# Fitting a minibinder to a ligase-like protein

The surface this binder covers is a largely hydrophobic patch where a helix, neighbouring strands and their loops meet, with polar and acidic side chains around the rim. It belongs to an ATP-dependent DNA ligase-like protein from Hyphomicrobiales, and the sequence here may be just one domain.

Target: MKWDGYRIAVHLNNGVARIITRGGHDWTHRFPGIEDAAKRLGVGTAILDGEAVVLDEEGRPDFGKLQNSLGGRGGKLPAGNAIMFAFDLLYFDGHDIRSMELTARRYFLESLLKNEEGAIRRKHPIGAACRIAP

Starting binder, 94 residues: PRSVIELFSLAHEFQNIPSGPDRASALRRLVRRFSAFLRSNSDGLSPSAVRLADALLDDIAAIVADDDDDDRRRVRSLRRAFDDFLRRRRRRRR

Co-folded model of the target and the binder:
Amino acid sequence: MKWDGYRIAVHLNNGVARIITRGGHDWTHRFPGIEDAAKRLGVGTAILDGEAVVLDEEGRPDFGKLQNSLGGRGGKLPAGNAIMFAFDLLYFDGHDIRSMELTARRYFLESLLKNEEGAIRRKHPIGAACRIAP
Amino acid sequence: PRSVIELFSLAHEFQNIPSGPDRASALRRLVRRFSAFLRSNSDGLSPSAVRLADALLDDIAAIVADDDDDDRRRVRSLRRAFDDFLRRRRRRRR
């Protein structure tokens, strides 16, 4: 179907953030807003998995707007308006946690992002009430 | 790596606290495991691990806020144990 954005991983290492595409390319300079938000998380070492997008006026991902912000097809300009929808935590404290329960990884991902209202957000699969214990 | 595994296991257990008659026993077990986690890691946790453990404890406290006195008391005792754990780390780092 249509793409929402680019798959990215945000690598945090002691105040340094790098943004790596699925193909292994370093696109940190293309997503300055995401880079700055990652640094603000205050995490020593971690890898967050998600998607870089640009939102339309109704808050929906719009791949065309993302491509335009990067300077069109093949462009490498900074897309300062891009945000990340993060949906997984792959590494924490320098350790691979992909074998841990998805619910725990997502729980702590949400915890890390709790006070971040800017360029890194937890992707919402459902409305807000789904995580309340019955 | 053991501390990371334990912390994520605690979060998983927290996410699975039942409603109904088994809730109190599940909360007691979670509190016991959290206390054991602190003892197992007396040499210290990374600042990021401390942050996540603190957030988990806050969330545990939030779900027991309307529970009976026993549940609330257990979680307050756990909070004190965590605060003591943090003070010991501070002294050692000095």

The binder lays its first and third helices across the patch. Its Phe8 sits among the target's Leu89, Phe92, Ile97, Met100, Ala104, Arg105 and Phe108, while its Leu52 meets the target's Phe92, Phe108 and Leu112.

Every structure and every effect on binding below comes from computation, not experiment. A script chooses the swaps, all in the binder, and each candidate is compared with the baseline, the best design so far.

1. With methionine in place of Phe8 and tyrosine in place of Ala49, predicted affinity falls far below the baseline. Met8 keeps part of the ring's pocket but loses the target's Leu89, Phe92 and Arg105. Tyr49 rests against the target's Phe92 and Asp93, which alanine only grazed, yet this apparently cannot make up for a less well filled pocket.

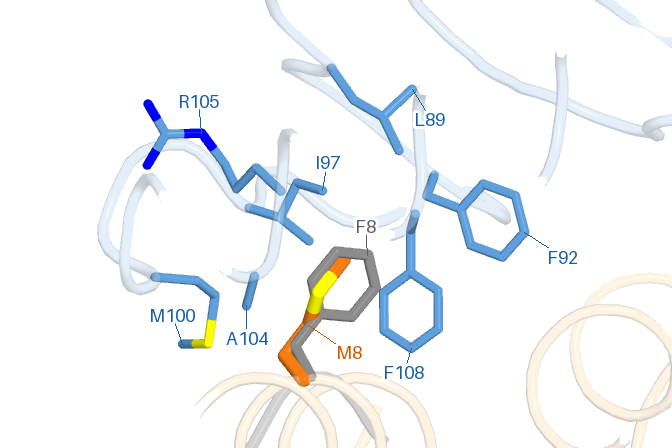
Methionine in place of Phe8 near the target's Leu89, Phe92 and Phe108, with the old side chain gray, the new one orange and target residues blue. The close-ups each come from a single predicted structure, whose polar contacts are dashed; the discussion ignores those that don't recur across predictions.

2. The model says lysine in place of Phe8 and glutamine in place of Ala55 greatly weaken the interface. It finds no reliable placement for the binder, so there are no new contacts to read. Putting a charge into Phe8's greasy pocket is a likely cost, though the third-helix swap may contribute.

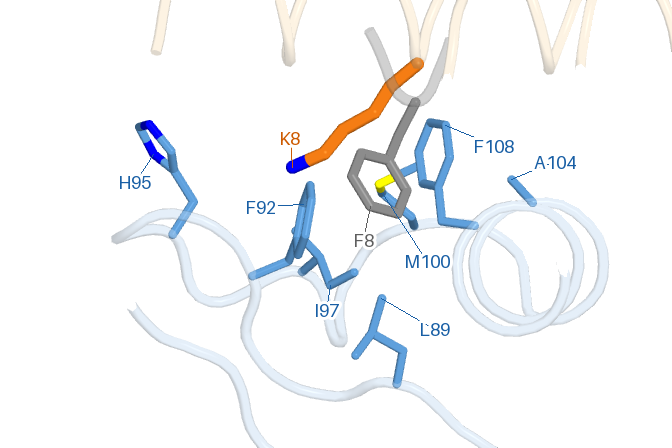
Lysine in place of Phe8, with the target's Phe92, Ile97, Met100 and Phe108.

3. Carrying tyrosine in place of Phe8 and isoleucine in place of Leu56, the binder is expected to attach far less firmly. Its position is again uncertain. Tyrosine adds a hydroxyl to a hydrophobic site, and isoleucine changes the branching where Leu56 met the target's Tyr107 and Phe108. Either could spoil the fit.

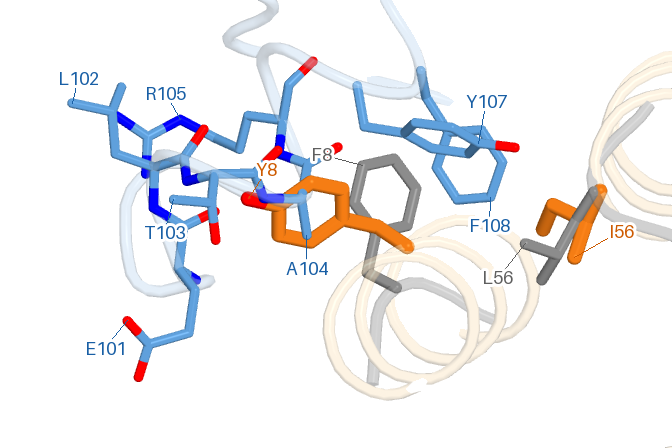
Tyrosine in place of Phe8 and isoleucine in place of Leu56, laid onto the baseline's pose near the target's Ala104, Tyr107 and Phe108.

4. It would seem that arginine in place of His12 and isoleucine in place of Ala55 leave predicted affinity lower. Arg12 trades a hydrogen bond to the target's Thr103 for a salt bridge with its Glu101, and Ile55 leans on the target's Phe108 and Ser111. However, the binder's Leu7 and Phe8 lose hydrophobic contacts, suggesting that the added bulk unsettles the core.

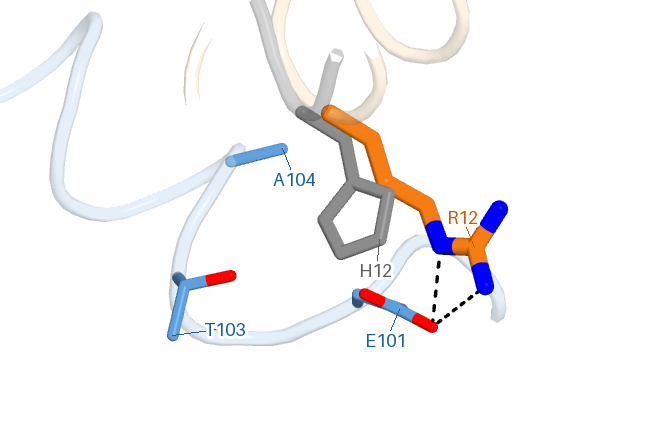
Arginine in place of His12, with the target's Glu101, Thr103 and Ala104.

5. Asparagine in place of Ile5, arginine in place of Ser46 and threonine in place of Leu52 sharply weaken modelled binding. No dependable complex emerges. The original residues touched the target's Met100, hydrogen-bonded to its Asp93 and covered its Phe92 and Phe108, respectively. Making two hydrophobic positions polar is a plausible cause.

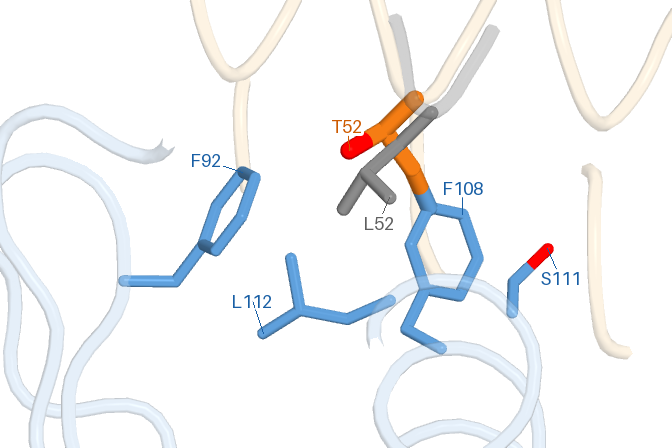
Threonine in place of Leu52, with the target's Phe92, Phe108 and Leu112.

6. Incorporating tryptophan in place of Phe14 and asparagine in place of Ala49 is predicted to leave affinity about the same. Trp14 lies against the target's Tyr107 as phenylalanine did. Asn49 gains a hydrogen bond to the target's Asp93, while the binder's Val4 loses touch with the target's Phe92. With no net gain, neither swap is kept.

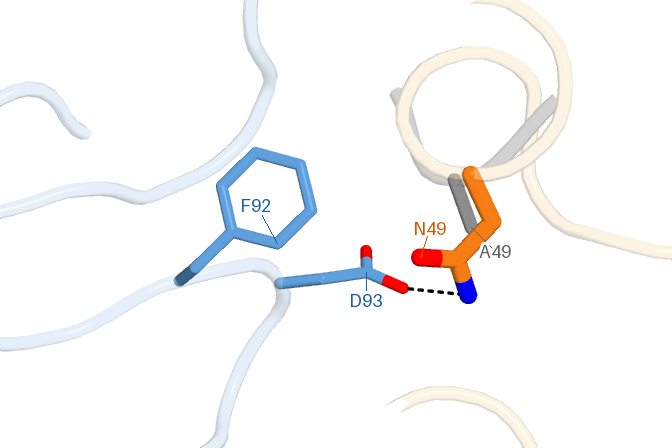
Asparagine in place of Ala49, with the target's Phe92 and Asp93.

7. Phenylalanine in place of Ala11, glutamate in place of Phe14 and methionine in place of Leu56 bring a steep decline in computed affinity. Ala11 nestled among the target's Ala104, Tyr107 and Phe108, whereas Phe11 reaches only Tyr107. Glu14 and Met56 make no lasting contact and the binder shifts, perhaps because a ring cannot fit where a methyl group did.

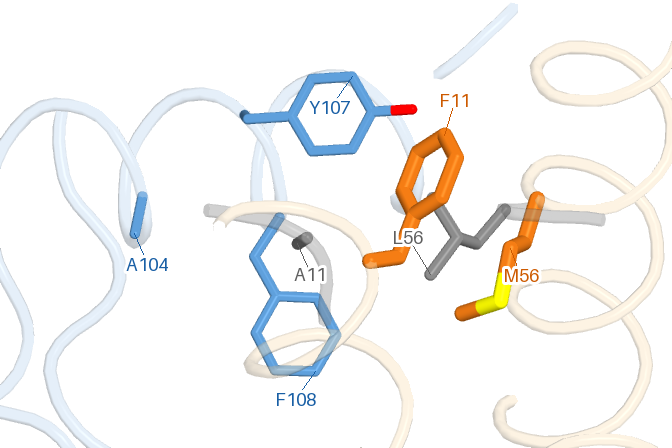
Phenylalanine in place of Ala11 and methionine in place of Leu56, with the target's Ala104, Tyr107 and Phe108.

8. According to the model, glycine in place of Phe14 and methionine in place of Ile17 weaken the interface. Glycine gives up the ring's contact with the target's Tyr107 and tends to destabilize helices, either of which could matter. Position 17, in a binder loop, has no stable contact before or after.

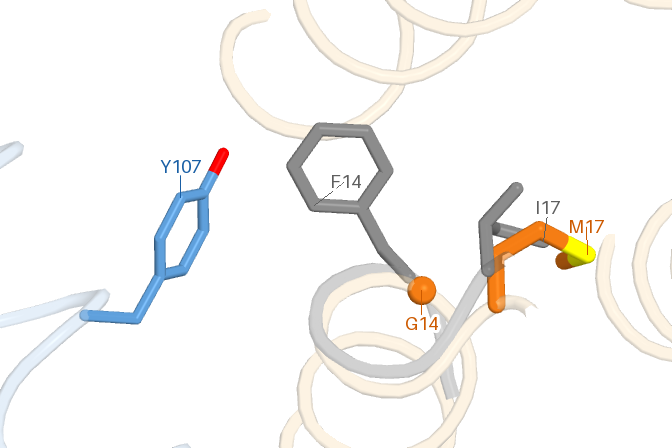
Glycine in place of Phe14 and methionine in place of Ile17, with the target's Tyr107.

9. With phenylalanine in place of Leu7, tyrosine in place of Ser19 and tryptophan in place of Leu56, the binder should attach much less firmly, by the model's estimate. Trp56 keeps the target's Tyr107 and hydrogen-bonds to its Ser111, but both Trp56 and Phe7 lose the target's Phe108. Position 19 stays clear of the interface. The binder shifts, as if the larger rings cannot be accommodated.

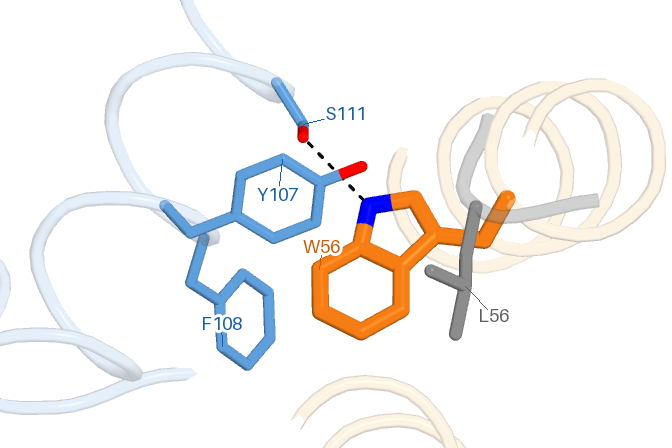
Tryptophan in place of Leu56, with the target's Tyr107, Phe108 and Ser111.

10. Leucine in place of Ser19 and methionine in place of Leu52 appear to lower predicted affinity. Met52 still touches the target's Phe92 and Phe108 but misses its Leu112, and the binder's Phe8 loses the target's Leu89. Since Leu19 makes no lasting contact, a poorer fit at position 52 is the likelier explanation.

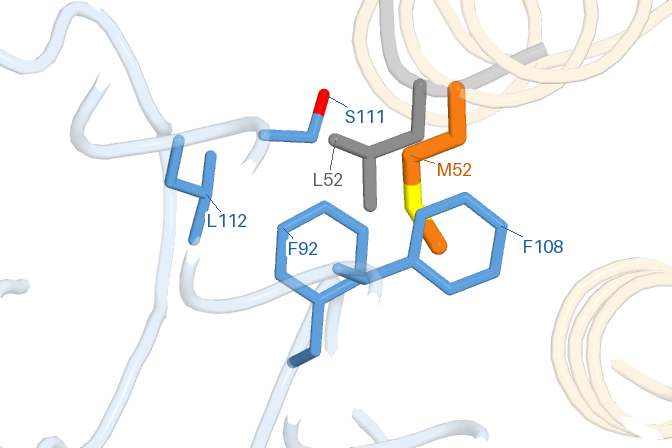
Methionine in place of Leu52, with the target's Phe92, Phe108 and Leu112.

11. Tyrosine in place of His12, arginine in place of Gln15 and glutamine in place of Leu52 severely weaken computed binding. The model cannot place this binder with confidence. A polar amide is a poor match for Leu52's hydrophobic surroundings, though the larger residues near the target's Thr103 and Tyr107 may also interfere.

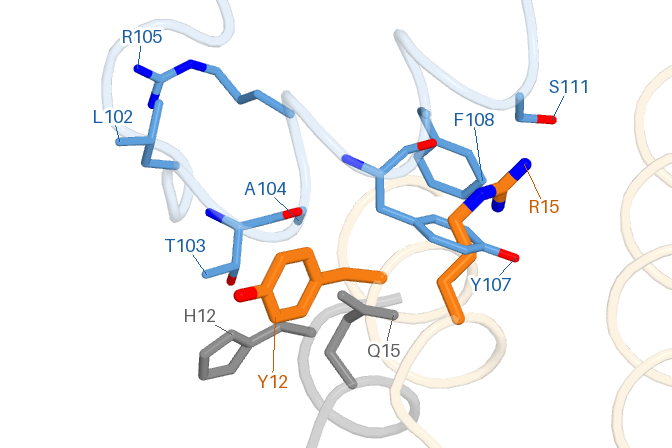
Tyrosine in place of His12 and arginine in place of Gln15, laid onto the baseline's pose near the target's Thr103, Ala104 and Tyr107.

12. Introducing tyrosine in place of Phe8 and threonine in place of Ser48 is expected to reduce affinity greatly. Tyr8 occupies the pocket but loses the target's Leu89 and Phe92. Thr48 touches the target's Val43 but drops serine's hydrogen bond to the backbone of the target's Gly44. Both Tyr8 candidates fare badly, hinting that the hydroxyl is unwelcome.

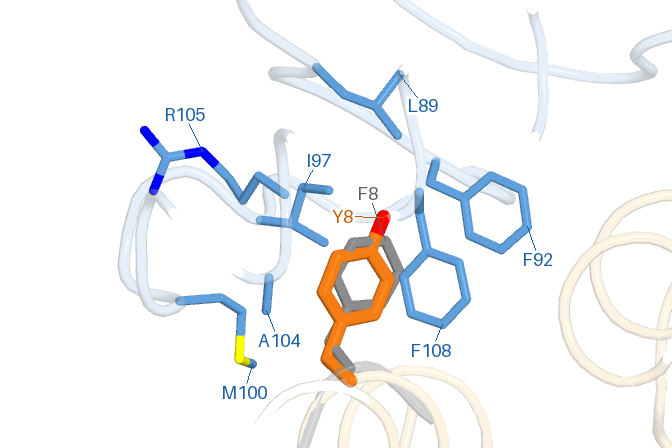
Tyrosine in place of Phe8, with the target's Leu89, Phe92, Ile97 and Phe108.

13. For phenylalanine in place of Gln15 and tyrosine in place of Leu52, the affinity forecast is a large drop from the baseline. No trustworthy arrangement is found. Leu52 fitted between the target's Phe92 and Phe108, where a rigid, hydroxyl-bearing ring may be too much. The part played by Phe15 is unknown.

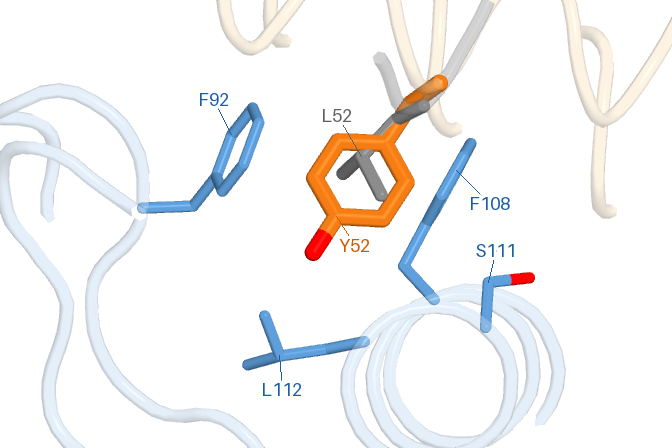
Tyrosine in place of Leu52, with the target's Phe92, Phe108 and Leu112.

14. The model says leucine in place of Ile17 and aspartate in place of Ser48 strengthen the interface. Asp48 keeps serine's contact with the target's Phe92 and its hydrogen bond to the Gly44 backbone, and adds the target's Val43. That may outweigh the like charge of the target's nearby Asp93. Leu17 has no stable contact, but an indirect effect is possible. Both swaps enter the baseline.

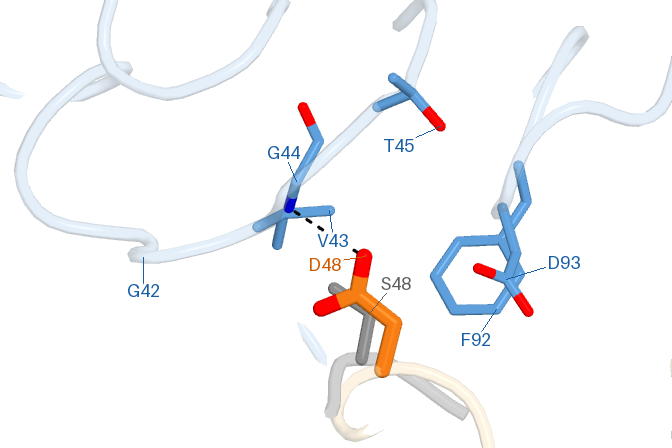
Aspartate in place of Ser48, with the target's Val43, Gly44, Phe92 and Asp93.

15. Carrying serine in place of Arg2, alanine in place of His12 and valine in place of Asp71, the binder is predicted to attach more firmly. Ser2 hydrogen-bonds to the target's His95, where arginine made no lasting contact. Ala12 gives up the bond to the target's Thr103 but still touches its Glu101, which now accepts a hydrogen bond from the binder's Asn16, perhaps thanks to the freed space. Val71 lies outside the interface. Credit cannot be divided, and all three join the baseline.

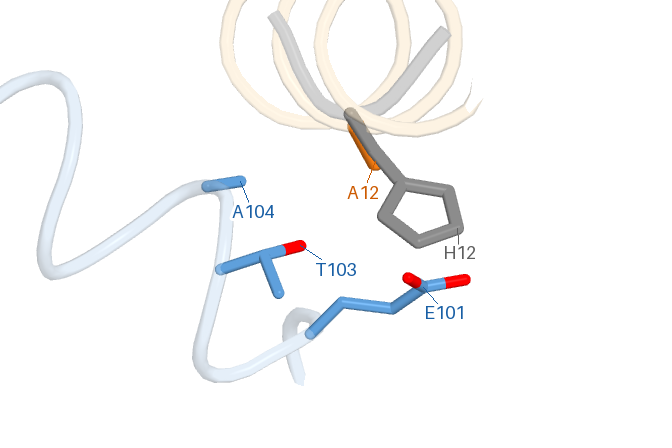
Alanine in place of His12, with the target's Glu101, Thr103 and Ala104.

16. Methionine in place of Val4 and leucine in place of Phe8 seem to leave modelled affinity lower. Met4 adds the target's Phe92 to valine's contacts, but Leu8 reaches neither that residue nor the target's Leu89. The binder's Ala12 and Asn16 also let go of the target's Glu101. Hydrophobicity alone is apparently not enough at position 8.

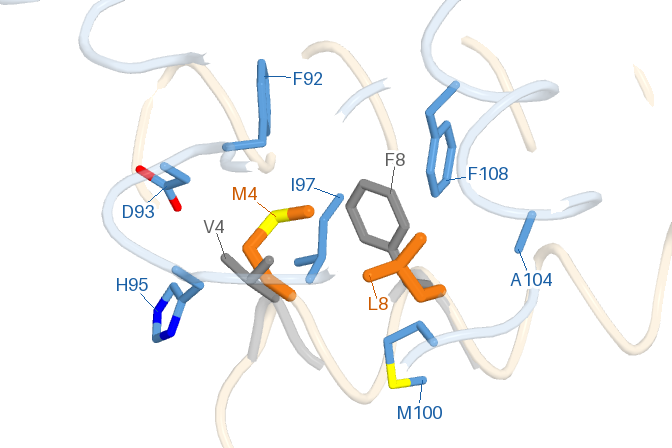
Leucine in place of Phe8 and methionine in place of Val4, with the target's Phe92, Asp93, His95 and Phe108.

17. Alanine in place of Phe8 and isoleucine in place of Leu52 weaken predicted binding. Ala8 touches only the target's Met100, and Ile52 loses the target's Leu112. An emptied pocket is the probable cost, though the contacts do not explain why the decline is milder than with methionine or tyrosine at position 8.

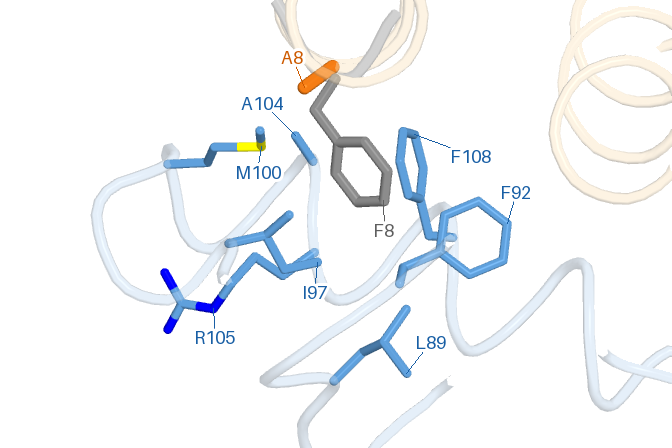
Alanine in place of Phe8, with the target's Leu89, Phe92, Met100 and Phe108.

18. Incorporating alanine in place of Val4, methionine in place of Ile5 and lysine in place of Leu7 is expected to cut affinity sharply. Ala4 only brushes the target's His95, and Met5 moves there from the target's Met100. Lys7 leaves the target's Phe108 for a salt bridge with its Asp93, while the binder's Ser2 loses its hydrogen bond. The new charge pair seems a poor trade for that packing.

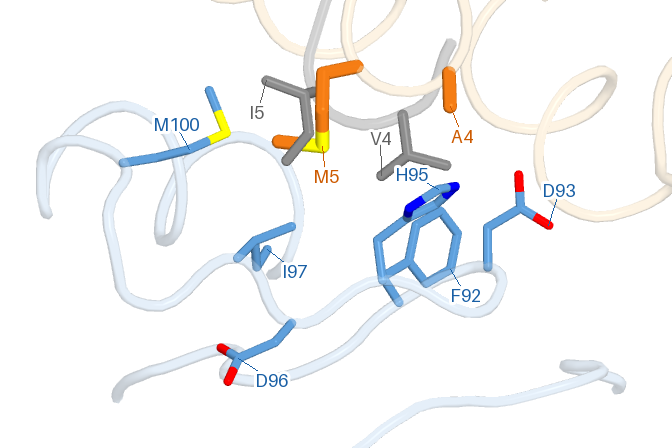
Methionine in place of Ile5 and alanine in place of Val4, with the target's Asp93, His95 and Met100.

The best design overall is candidate 15, which carries Ser2, Ala12, Leu17, Asp48 and Val71. Its predicted binding is far better than the starting binder's, and its interface is modelled with confidence.

Final binder: PSSVIELFSLAAEFQNLPSGPDRASALRRLVRRFSAFLRSNSDGLSPDAVRLADALLDDIAAIVADDDDDVRRRVRSLRRAFDDFLRRRRRRRR

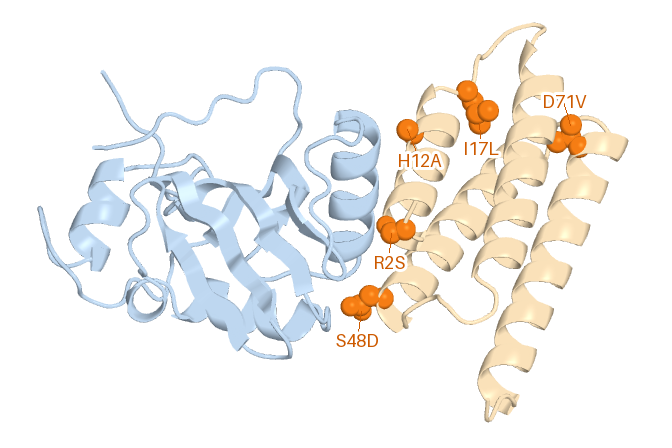
The whole final complex, with the target pale blue, the binder pale orange and side chains that differ from the start as orange spheres.

So what does this target want? Swaps always came in groups, so advice on single positions is inference. The predictions favor a closely fitted hydrophobic core: the binder's Phe8 reaching the target's Leu89 and Phe92, and its Leu52 spanning the target's Phe92, Phe108 and Leu112. Every candidate that changes either does worse. Around them, the predictions favor the binder's Val4, Ile5, Leu7 and Leu56, a small residue at 11, and an aromatic ring at 14 against the target's Tyr107.

At the rim they favor compact side chains: serine at binder position 2 for the target's His95, alanine at 12 with Asn16 bonding to the target's Glu101, and aspartate at 48 for the target's Gly44 backbone. The binder's Ser46 and Asp59 keep their hydrogen bonds to the target's Asp93 and Tyr107. The predictions argue against polar or charged groups in the core, extra bulk at binder positions 7, 11, 12 and 56, and salt bridges gained at the expense of hydrophobic fit.